# Side-chain changes in a minibinder against a bacterial TPR protein

A leucine on a helix of the target, a bacterial TPR repeat-containing protein, sits where the second and third helices of a 69-residue minibinder meet its surface. Aromatic side chains lie nearby, and polar and acidic residues border the site.

Target sequence: MTTDSKASVSTDNAKPLSGPEMLERATEGFNLFQDGNFSESLAIFETLSAMDASEAYFQTALGACHLALEDLDTAVACFNRAIELDPTDITPFVNRGEAFLRQGRTTEAARDFQHAVSLDPEDKDPLSRRARMLAAAALESSDEASESEAPEDRS

Starting binder sequence: MEKRKEAVAELLAEFIEELEKLESYEEQRKVITKAAKKLMEEYGMPLSKALRILMFLFYFLEQARKERQ

In silico complex, binder last:
Amino acid sequence: MTTDSKASVSTDNAKPLSGPEMLERATEGFNLFQDGNFSESLAIFETLSAMDASEAYFQTALGACHLALEDLDTAVACFNRAIELDPTDITPFVNRGEAFLRQGRTTEAARDFQHAVSLDPEDKDPLSRRARMLAAAALESSDEASESEAPEDRS
Amino acid sequence: MEKRKEAVAELLAEFIEELEKLESYEEQRKVITKAAKKLMEEYGMPLSKALRILMFLFYFLEQARKERQ
């Protein structure tokens, strides 16, 4: 009558990935991100975060994808989770600070950038240098809105 | 832990040298992928550390390209 076929499991089983397999998938997601394919990159990191909810990097990557897609509230939520998982990682503080800036939350952004700098006091991580530049820009924007031109030759 | 850090540092230096010799962005991305996979499979590096190194190598590559343009 009907040919006996092996029906797929009703759960659509994707076998759990090993650490190295998750790294290869993350590399694929990162390459997609670098190529500007943010939605495809997001789908990969959604899958990875479902497989390993305790890996802070996947939350940081999810947040970066949402930030690139201008989903600012979702991006902040992802970076919050990344920070809870690893509060010593500089990346989610820098990225959350950038999301805060786009939301007009300048004080919160400056706090995040300053914290990222404090995590790398010897300036060995290029992300802390980015954080310094963004903190300075955020503070100058606030000062220029409330003051005249920068005073010269006083410092 | 100390011995693993020394081996990783030597491996990263080798990969950075390899990256600097290549002119093709596509070939450079392959070297980065190979480095990250090797760190986990051959050196037992935890996933979280391998992911950070992957990000560092991509950042290094992107900065070098910007300086040449």

This leucine, target Leu23, initially touches binder Ala36, Met40, Leu47, Ala50 and Leu51. Around it, binder Arg29, Lys37 and Arg52 form salt bridges with target Asp35, Glu24 and Asp89, respectively. Every structure and every statement about binding here is computed, not measured. Each variant is made from the best binder so far, called the template.

## Serine 48 to alanine and leucine 51 to phenylalanine

This variant is predicted to bind worse than the starting design. In the template's third helix, Leu51 rests against target Leu23, Glu55, Tyr57 and Phe58, while Ser48 grazes target Glu55. The variant cannot be placed reliably on the target. A rigid ring may fit poorly in the leucine's space, but the two changes are not separated.

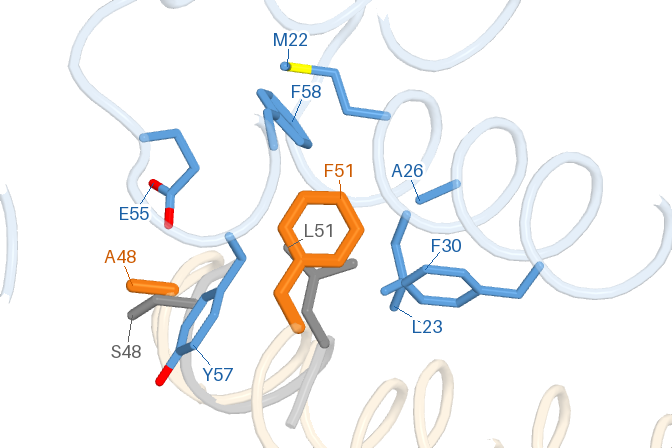
Leucine 51 to phenylalanine and serine 48 to alanine, with old side chains gray, new ones orange and target residues, including Leu23, Glu55 and Tyr57, blue. Throughout, dashed lines are the polar contacts of just the one model drawn; the description keeps to bonds found in a majority of the models.

## Methionine 40 to leucine and methionine 55 to glycine

Predicted binding is about the same, and the template stays. On the second helix, Leu40 keeps the methionine's contacts with target Pro20 and Leu23 but misses Gly19. On the third, Gly55 only brushes target Phe30 and Tyr57, whereas Met55 leans on that tyrosine. New packing of binder Leu47, Leu54 and Tyr59 against target Gly19, Ala26 and Leu127, respectively, may offset the losses.

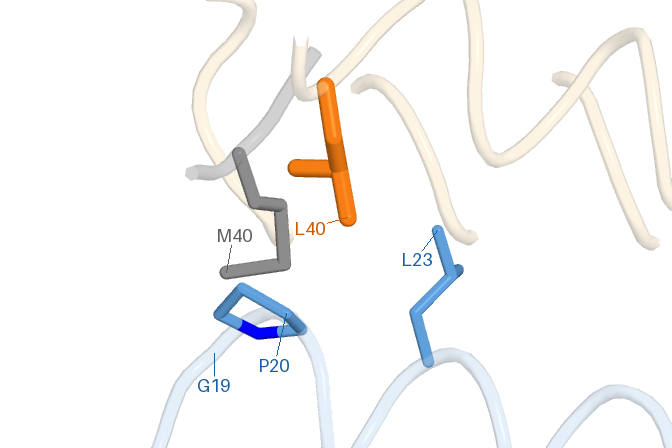
Methionine 40 to leucine beside target Gly19, Pro20 and Leu23.

## Alanine 50 to valine

The valine variant is predicted to bind about as well as the template and is not kept. Binder Ala50 touches target Leu23, a plausible partner for another small nonpolar side chain. The variant's placement is uncertain, however, so the fit of the added bulk is unknown.

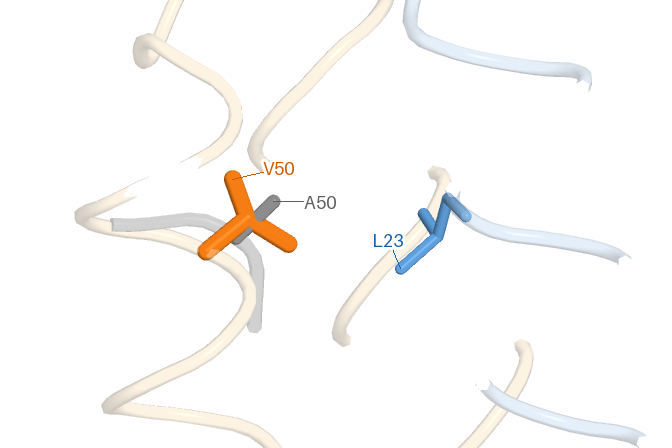
Alanine 50 to valine beside target Leu23.

## Arginine 29 to asparagine and arginine 52 to histidine

With both arginines replaced, the design is predicted to bind worse. Binder Arg29, on the second helix, hydrogen-bonds to target Asn31 and pairs with Asp35, while binder Arg52 pairs with target Asp89. No dependable model of the new complex emerges, but shorter, largely neutral side chains would be unlikely to preserve those salt bridges.

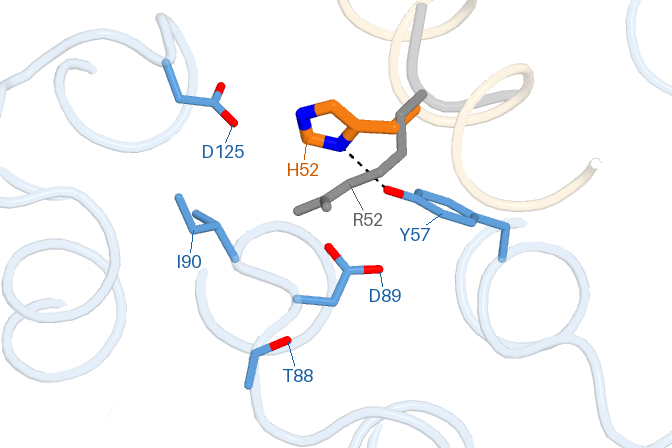
Arginine 52 to histidine near target Tyr57, Asp89 and Asp125.

## Lysine 37 to leucine, leucine 51 to methionine and arginine 52 to phenylalanine

This combination is predicted to bind worse. Nonpolar side chains cannot reproduce the salt bridges from binder Lys37 and Arg52 to target Glu24 and Asp89, and methionine reshapes the side chain facing target Leu23 and Tyr57. Any of these could matter, and the variant's own contacts are unresolved.

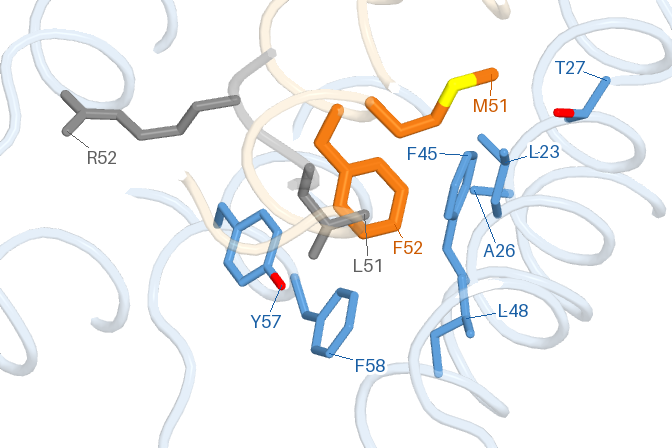
Leucine 51 to methionine and arginine 52 to phenylalanine, with target Leu23, Tyr57 and Phe58.

## Arginine 29 to histidine, leucine 51 to aspartate and arginine 52 to histidine

The variant is predicted to bind worse, and its position on the target is doubtful. It gives up both arginines that pair with target aspartates. It also puts a carboxylate where binder Leu51 meets nonpolar target side chains and Glu55, which probably brings both a desolvation cost and charge repulsion.

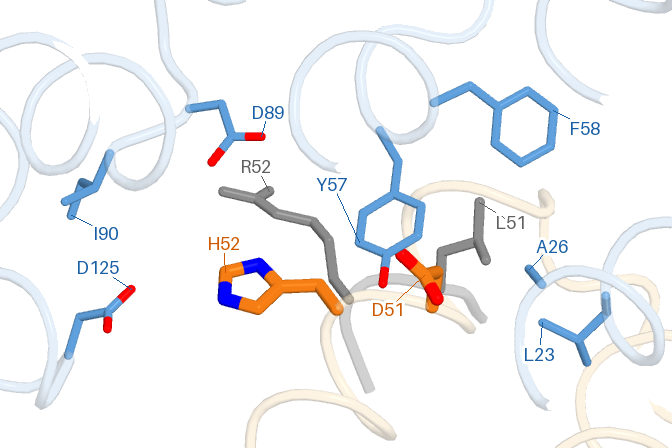
Arginine 52 to histidine and leucine 51 to aspartate, overlaid on the earlier design's pose near target Leu23, Tyr57 and Asp89.

## Lysine 37 to valine and alanine 50 to glutamate

Worse binding is predicted for this pair. Valine cannot make the lysine's salt bridge to target Glu24, and glutamate brings bulk and charge to the spot where alanine meets target Leu23. Without a trustworthy structure, either explanation remains an inference.

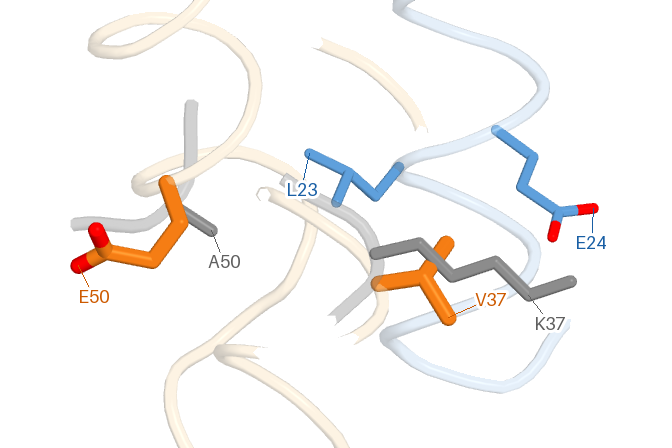
Lysine 37 to valine and alanine 50 to glutamate, overlaid on the earlier design's pose beside target Leu23 and Glu24.

## Methionine 55 to glycine

This variant is predicted to bind better and becomes the template. Glycine retains little of the methionine's contact with target Tyr57, but binder Ser48 gains a hydrogen bond to target Glu55, and binder Phe58 now reaches target Thr27. Removing the side chain may let the third helix settle more favorably. The same change gives no gain alongside leucine 40, which suggests that the leucine cancels its benefit.

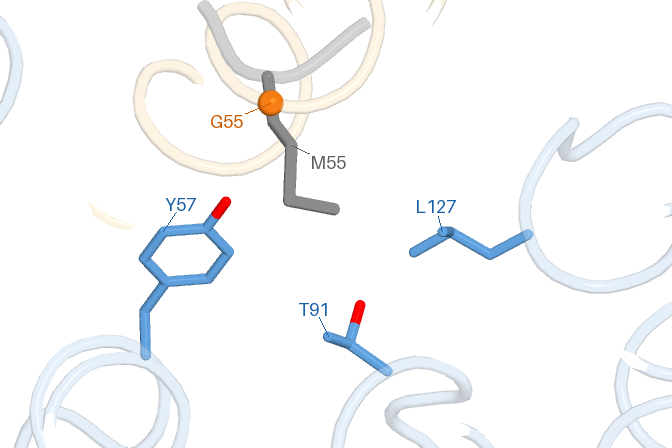
Methionine 55 to glycine near target Tyr57, Thr91 and Leu127.

## Phenylalanine 58 to tyrosine and phenylalanine 60 to tyrosine

The added hydroxyls leave predicted binding essentially unchanged, so the template stands. Binder Phe58 lies against target Thr27, Phe30, Asn31 and Gln34; tyrosine keeps the packing with Phe30 and Gln34 and hydrogen-bonds to Asn31. That gain may be balanced by the loss of hydrogen bonds from binder Arg29 to the target Asn31 backbone and from binder Ser48 to target Glu55. Position 60 makes no consistent target contact in either form.

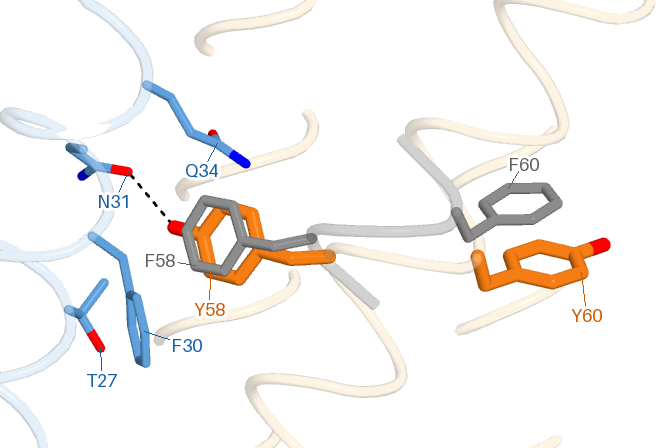
Phenylalanines 58 and 60 to tyrosine, with target Thr27, Phe30, Asn31 and Gln34.

## Tyrosine 59 to asparagine

This variant is predicted to bind much like the template and is set aside. Binder Tyr59 rests on target Pro126, whereas the smaller asparagine only skims Leu127, and binder Arg52 loses its packing with target Tyr57. The ring at position 59 appears dispensable.

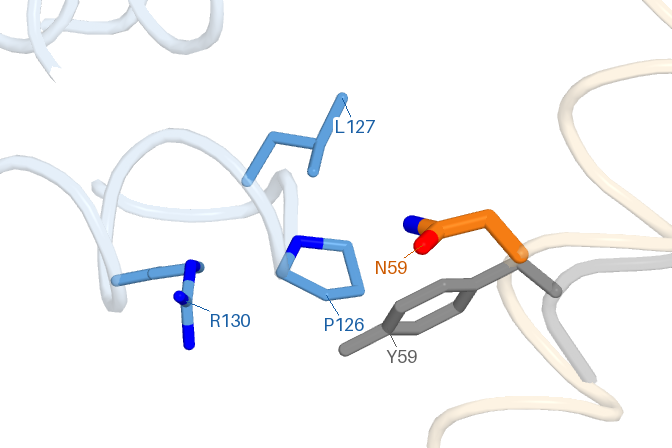
Tyrosine 59 to asparagine near target Pro126, Leu127 and Arg130.

## Lysine 37 to tryptophan and leucine 51 to tryptophan

The double tryptophan variant is predicted to bind far worse. In this template, Lys37 only lightly touches target Leu23 and Glu24, while Leu51 remains nested among target Leu23, Glu55, Tyr57 and Phe58. Crowding at position 51 is therefore a plausible cause, although neither change is isolated and no reliable complex is obtained.

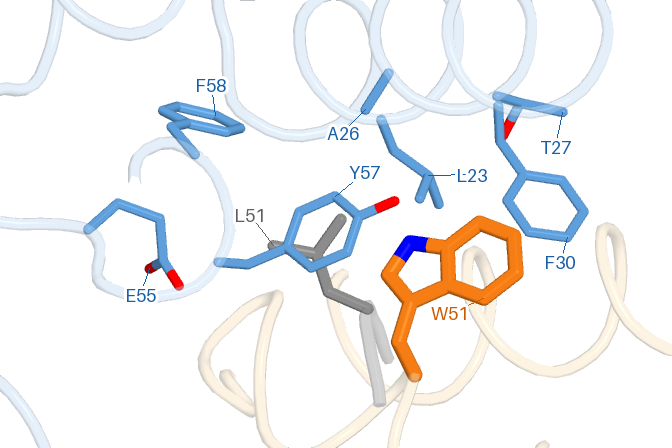
Leucine 51 to tryptophan among target Leu23, Phe30, Tyr57 and Phe58.

## Alanine 36 to leucine, phenylalanine 58 to tyrosine and tyrosine 59 to asparagine

Together these give a design that is predicted to bind better, and all three enter the template. Binder Leu36 offers target Leu23 a larger nonpolar partner than alanine does. Tyr58 hydrogen-bonds to target Asn31 while keeping contact with Phe30 and Gln34, and Asn59 gives up the contact with target Pro126. Binder Thr33 gains a hydrogen bond to target Thr27, although the contacts that binder Arg29, Ser48 and Arg52 lose in the earlier Tyr58 and Asn59 variants are lost again.

Because those earlier variants are neutral, Leu36 is a likely contributor. It is not tested alone, however, and the benefit may require the combination.

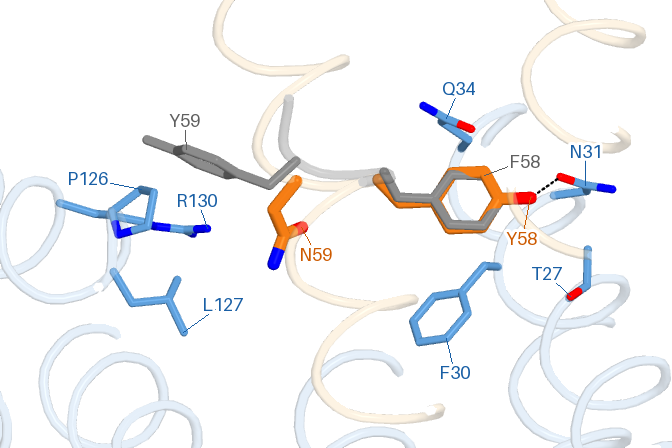
Phenylalanine 58 to tyrosine and tyrosine 59 to asparagine, with target Phe30, Asn31, Gln34 and Pro126.

## Leucine 19 to isoleucine, arginine 29 to glutamine and glutamate 62 to asparagine

Little difference in binding is predicted, and the changes are not adopted. Gln29 preserves the arginine's hydrogen bond and packing with target Asn31 but loses Gln34. Binder Asn62 also drops the glutamate's hydrogen bond to target Gln34, while position 19, on the first helix, stays out of the interface. These bonds to Gln34 seem to add little here.

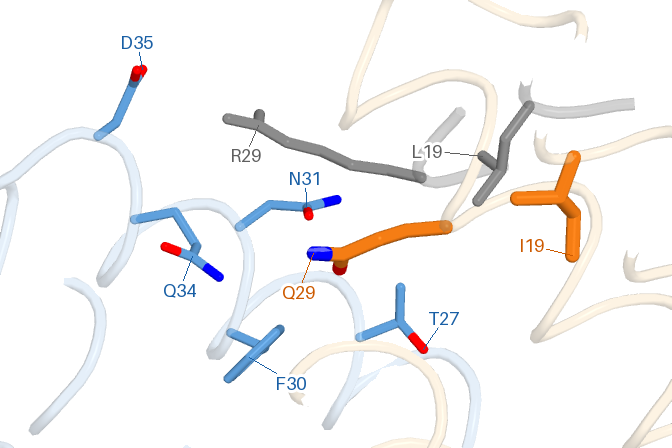
Arginine 29 to glutamine and leucine 19 to isoleucine, with target Asn31, Gln34 and Asp35.

## Leucine 36 to methionine, lysine 37 to isoleucine and leucine 51 to phenylalanine

This variant is predicted to bind worse. Binder Met36 still meets target Leu23, and Phe51 keeps the leucine's partners while adding target Ala26. Ile37 touches target Pro20 and Glu24 but cannot form the lysine's salt bridge. Binder Arg29 gains contact with target Phe30, while binder Met40, Phe56 and Tyr58 lose target Pro20, Pro126 and Gln34, respectively. The missing charge pair, or a shift to accommodate the ring, could explain the result.

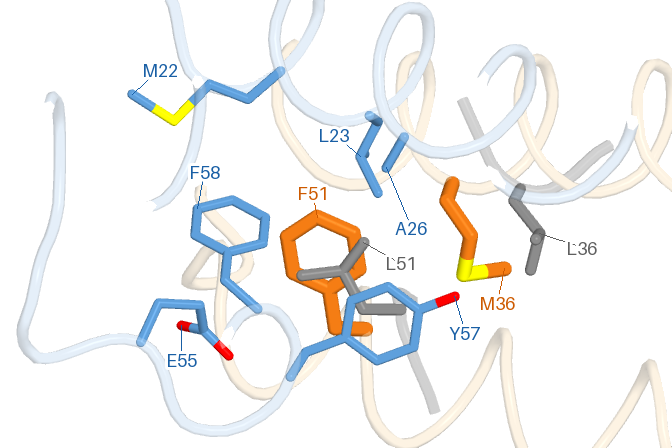
Leucine 51 to phenylalanine and leucine 36 to methionine near target Leu23, Ala26, Tyr57 and Phe58.

## Leucine 51 to tyrosine and tyrosine 58 to phenylalanine

Far worse binding is predicted, with no credible placement on the target. Phenylalanine at binder position 58 removes the hydroxyl that bonds to target Asn31, but earlier templates tolerate it. Suspicion thus falls mainly on Tyr51, which brings a large ring and a polar tip to the leucine's mostly nonpolar surroundings.

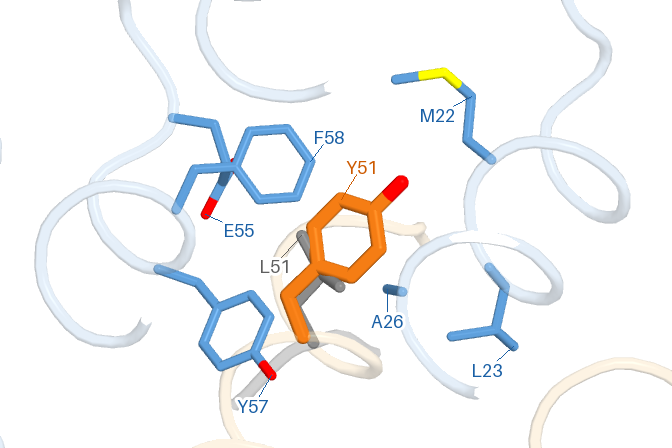
Leucine 51 to tyrosine among target Leu23, Glu55, Tyr57 and Phe58.

## Leucine 47 to tryptophan, leucine 51 to phenylalanine and arginine 52 to tyrosine

With these aromatic residues on its third helix, the design is predicted to bind far worse. In the template, Leu47 covers target Gly19, Met22 and Leu23 one turn from binder Leu51, and Arg52 pairs with target Asp86 while touching Asp89. The new contacts cannot be established, but overfilling the nonpolar patch and losing the salt bridge are both plausible costs.

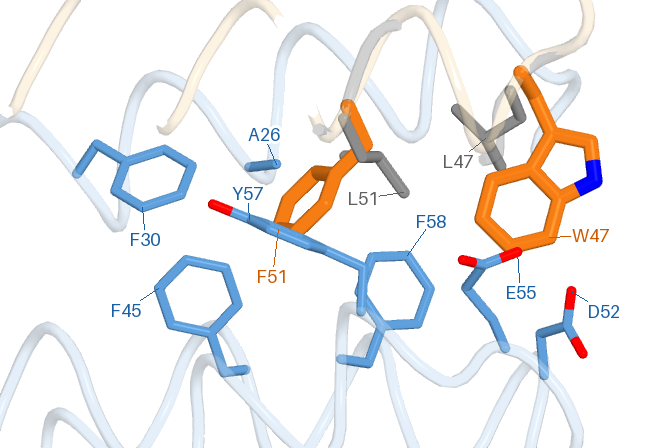
Leucine 51 to phenylalanine and leucine 47 to tryptophan, overlaid on the earlier design's pose near target Glu55, Tyr57 and Phe58.

## Arginine 52 to lysine and leucine 54 to glutamine

This variant is predicted to bind better and replaces the template. Lys52 keeps the salt bridge to target Asp86, without the arginine's contact with Asp89. Where binder Leu54 leans on target Phe30, glutamine lies against target Leu23 and hydrogen-bonds to Thr27. Binder Arg29 picks up target Phe30, while binder Phe56 and Tyr58 lose their packing with target Pro126 and Gln34. Giving the threonine's hydroxyl an amide partner may help, though the two changes share the outcome.

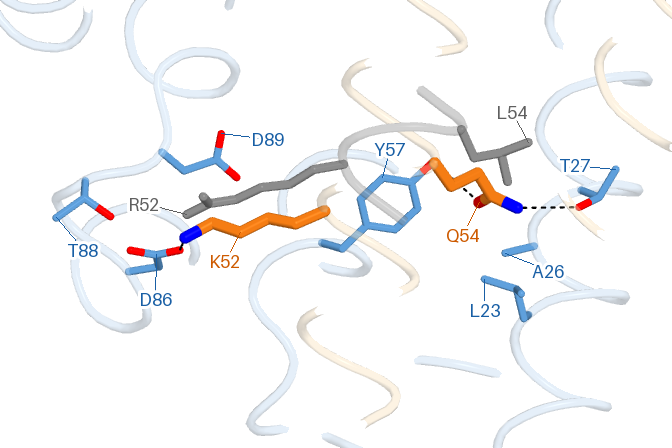
Leucine 54 to glutamine and arginine 52 to lysine, with target Leu23, Thr27, Asp86 and Asp89.

## Tyrosine 58 to methionine and glutamine 63 to methionine

Better binding is predicted, and both methionines are carried forward. The template's Tyr58 hydrogen-bonds to target Thr27 and touches Phe30, whereas Met58 has no persistent partner. Met63, like the glutamine, rests on target Pro126 and may suit its nonpolar ring better. Elsewhere, binder Tyr25 gains packing and Arg29 a hydrogen bond with target Gln34, and binder Leu36 regains target Leu23. The contacts do not reveal which change is responsible.

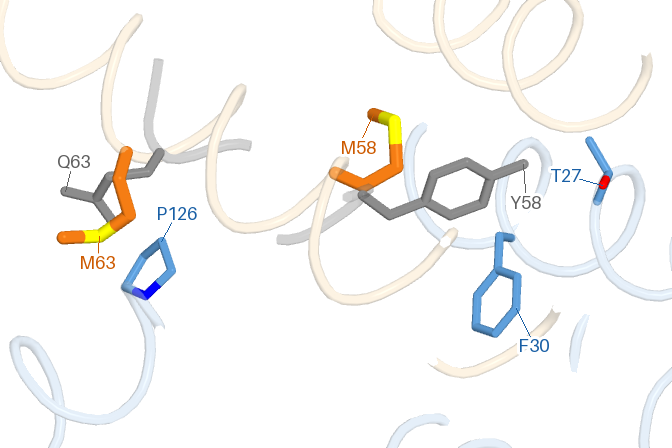
Glutamine 63 to methionine and tyrosine 58 to methionine, with target Thr27, Phe30 and Pro126.

## Tyrosine 25 to lysine and lysine 34 to serine

This second-helix variant is predicted to bind worse and is not kept. Lys25 loses the tyrosine's packing against target Gln34, while binder position 34 has no stable target contact before or after. Binder Glu26 moves away from target Asn31 and the like-charged Asp35, binder Phe56 leaves target Asp125, and binder Met58 gains target Phe30. Loss of the tyrosine contact is the most direct explanation, although serine could also weaken the helix.

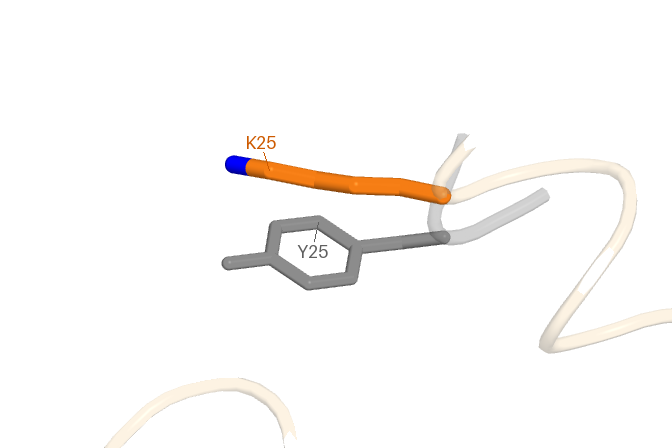
Tyrosine 25 to lysine, with the old binder overlaid on the new pose and no target residue near enough to draw.

## The resulting design

The best design is the template that introduces Met58 and Met63, and it is predicted to bind far better than the start, with a confidently modelled interface. It also carries Leu36, Lys52, Gln54, Gly55 and Asn59.

Final binder sequence: MEKRKEAVAELLAEFIEELEKLESYEEQRKVITKALKKLMEEYGMPLSKALKIQGFLMNFLEMARKERQ

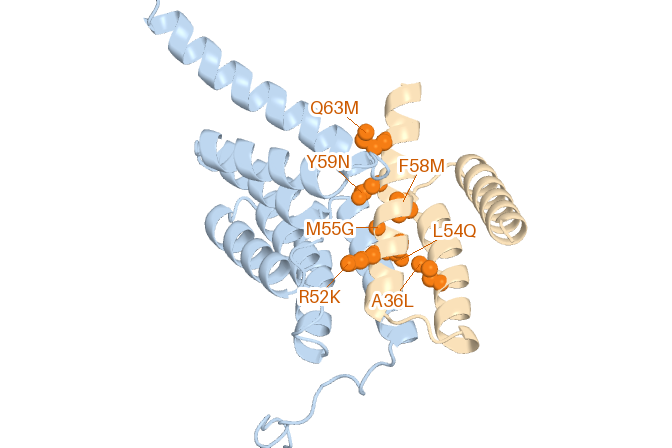
The final complex, with the target pale blue, the binder pale orange and side chains that differ from the start as orange spheres.

## What the predictions favor

The predictions favor a mainly aliphatic cover for target Leu23, supplied by binder Leu36, Met40, Leu47, Ala50 and Leu51. Leucine is the preferred residue at position 51, where it also meets target Tyr57 and Phe58. Every variant replacing it is predicted to bind worse, although each carries other changes too. At binder position 55, glycine is favored over methionine, the only improvement traced to a single change.

Around this core, the favored binder places lysines at 37 and 52 opposite target Glu24 and Asp86. Its Thr33 and Gln54 hydrogen-bond to target Thr27, and arginine or glutamine at 29 bonds to target Asn31. At the edges, binder Tyr25 rests on target Gln34 and binder Met63 on target Pro126, while positions 58 and 59 need not be aromatic.

The predictions argue against crowding the core with aromatic rings, placing acidic residues at binder positions 50 or 51, removing the positive charges at 37 and 52, and exchanging Tyr25 for lysine, though each warning rests on changes made in combination.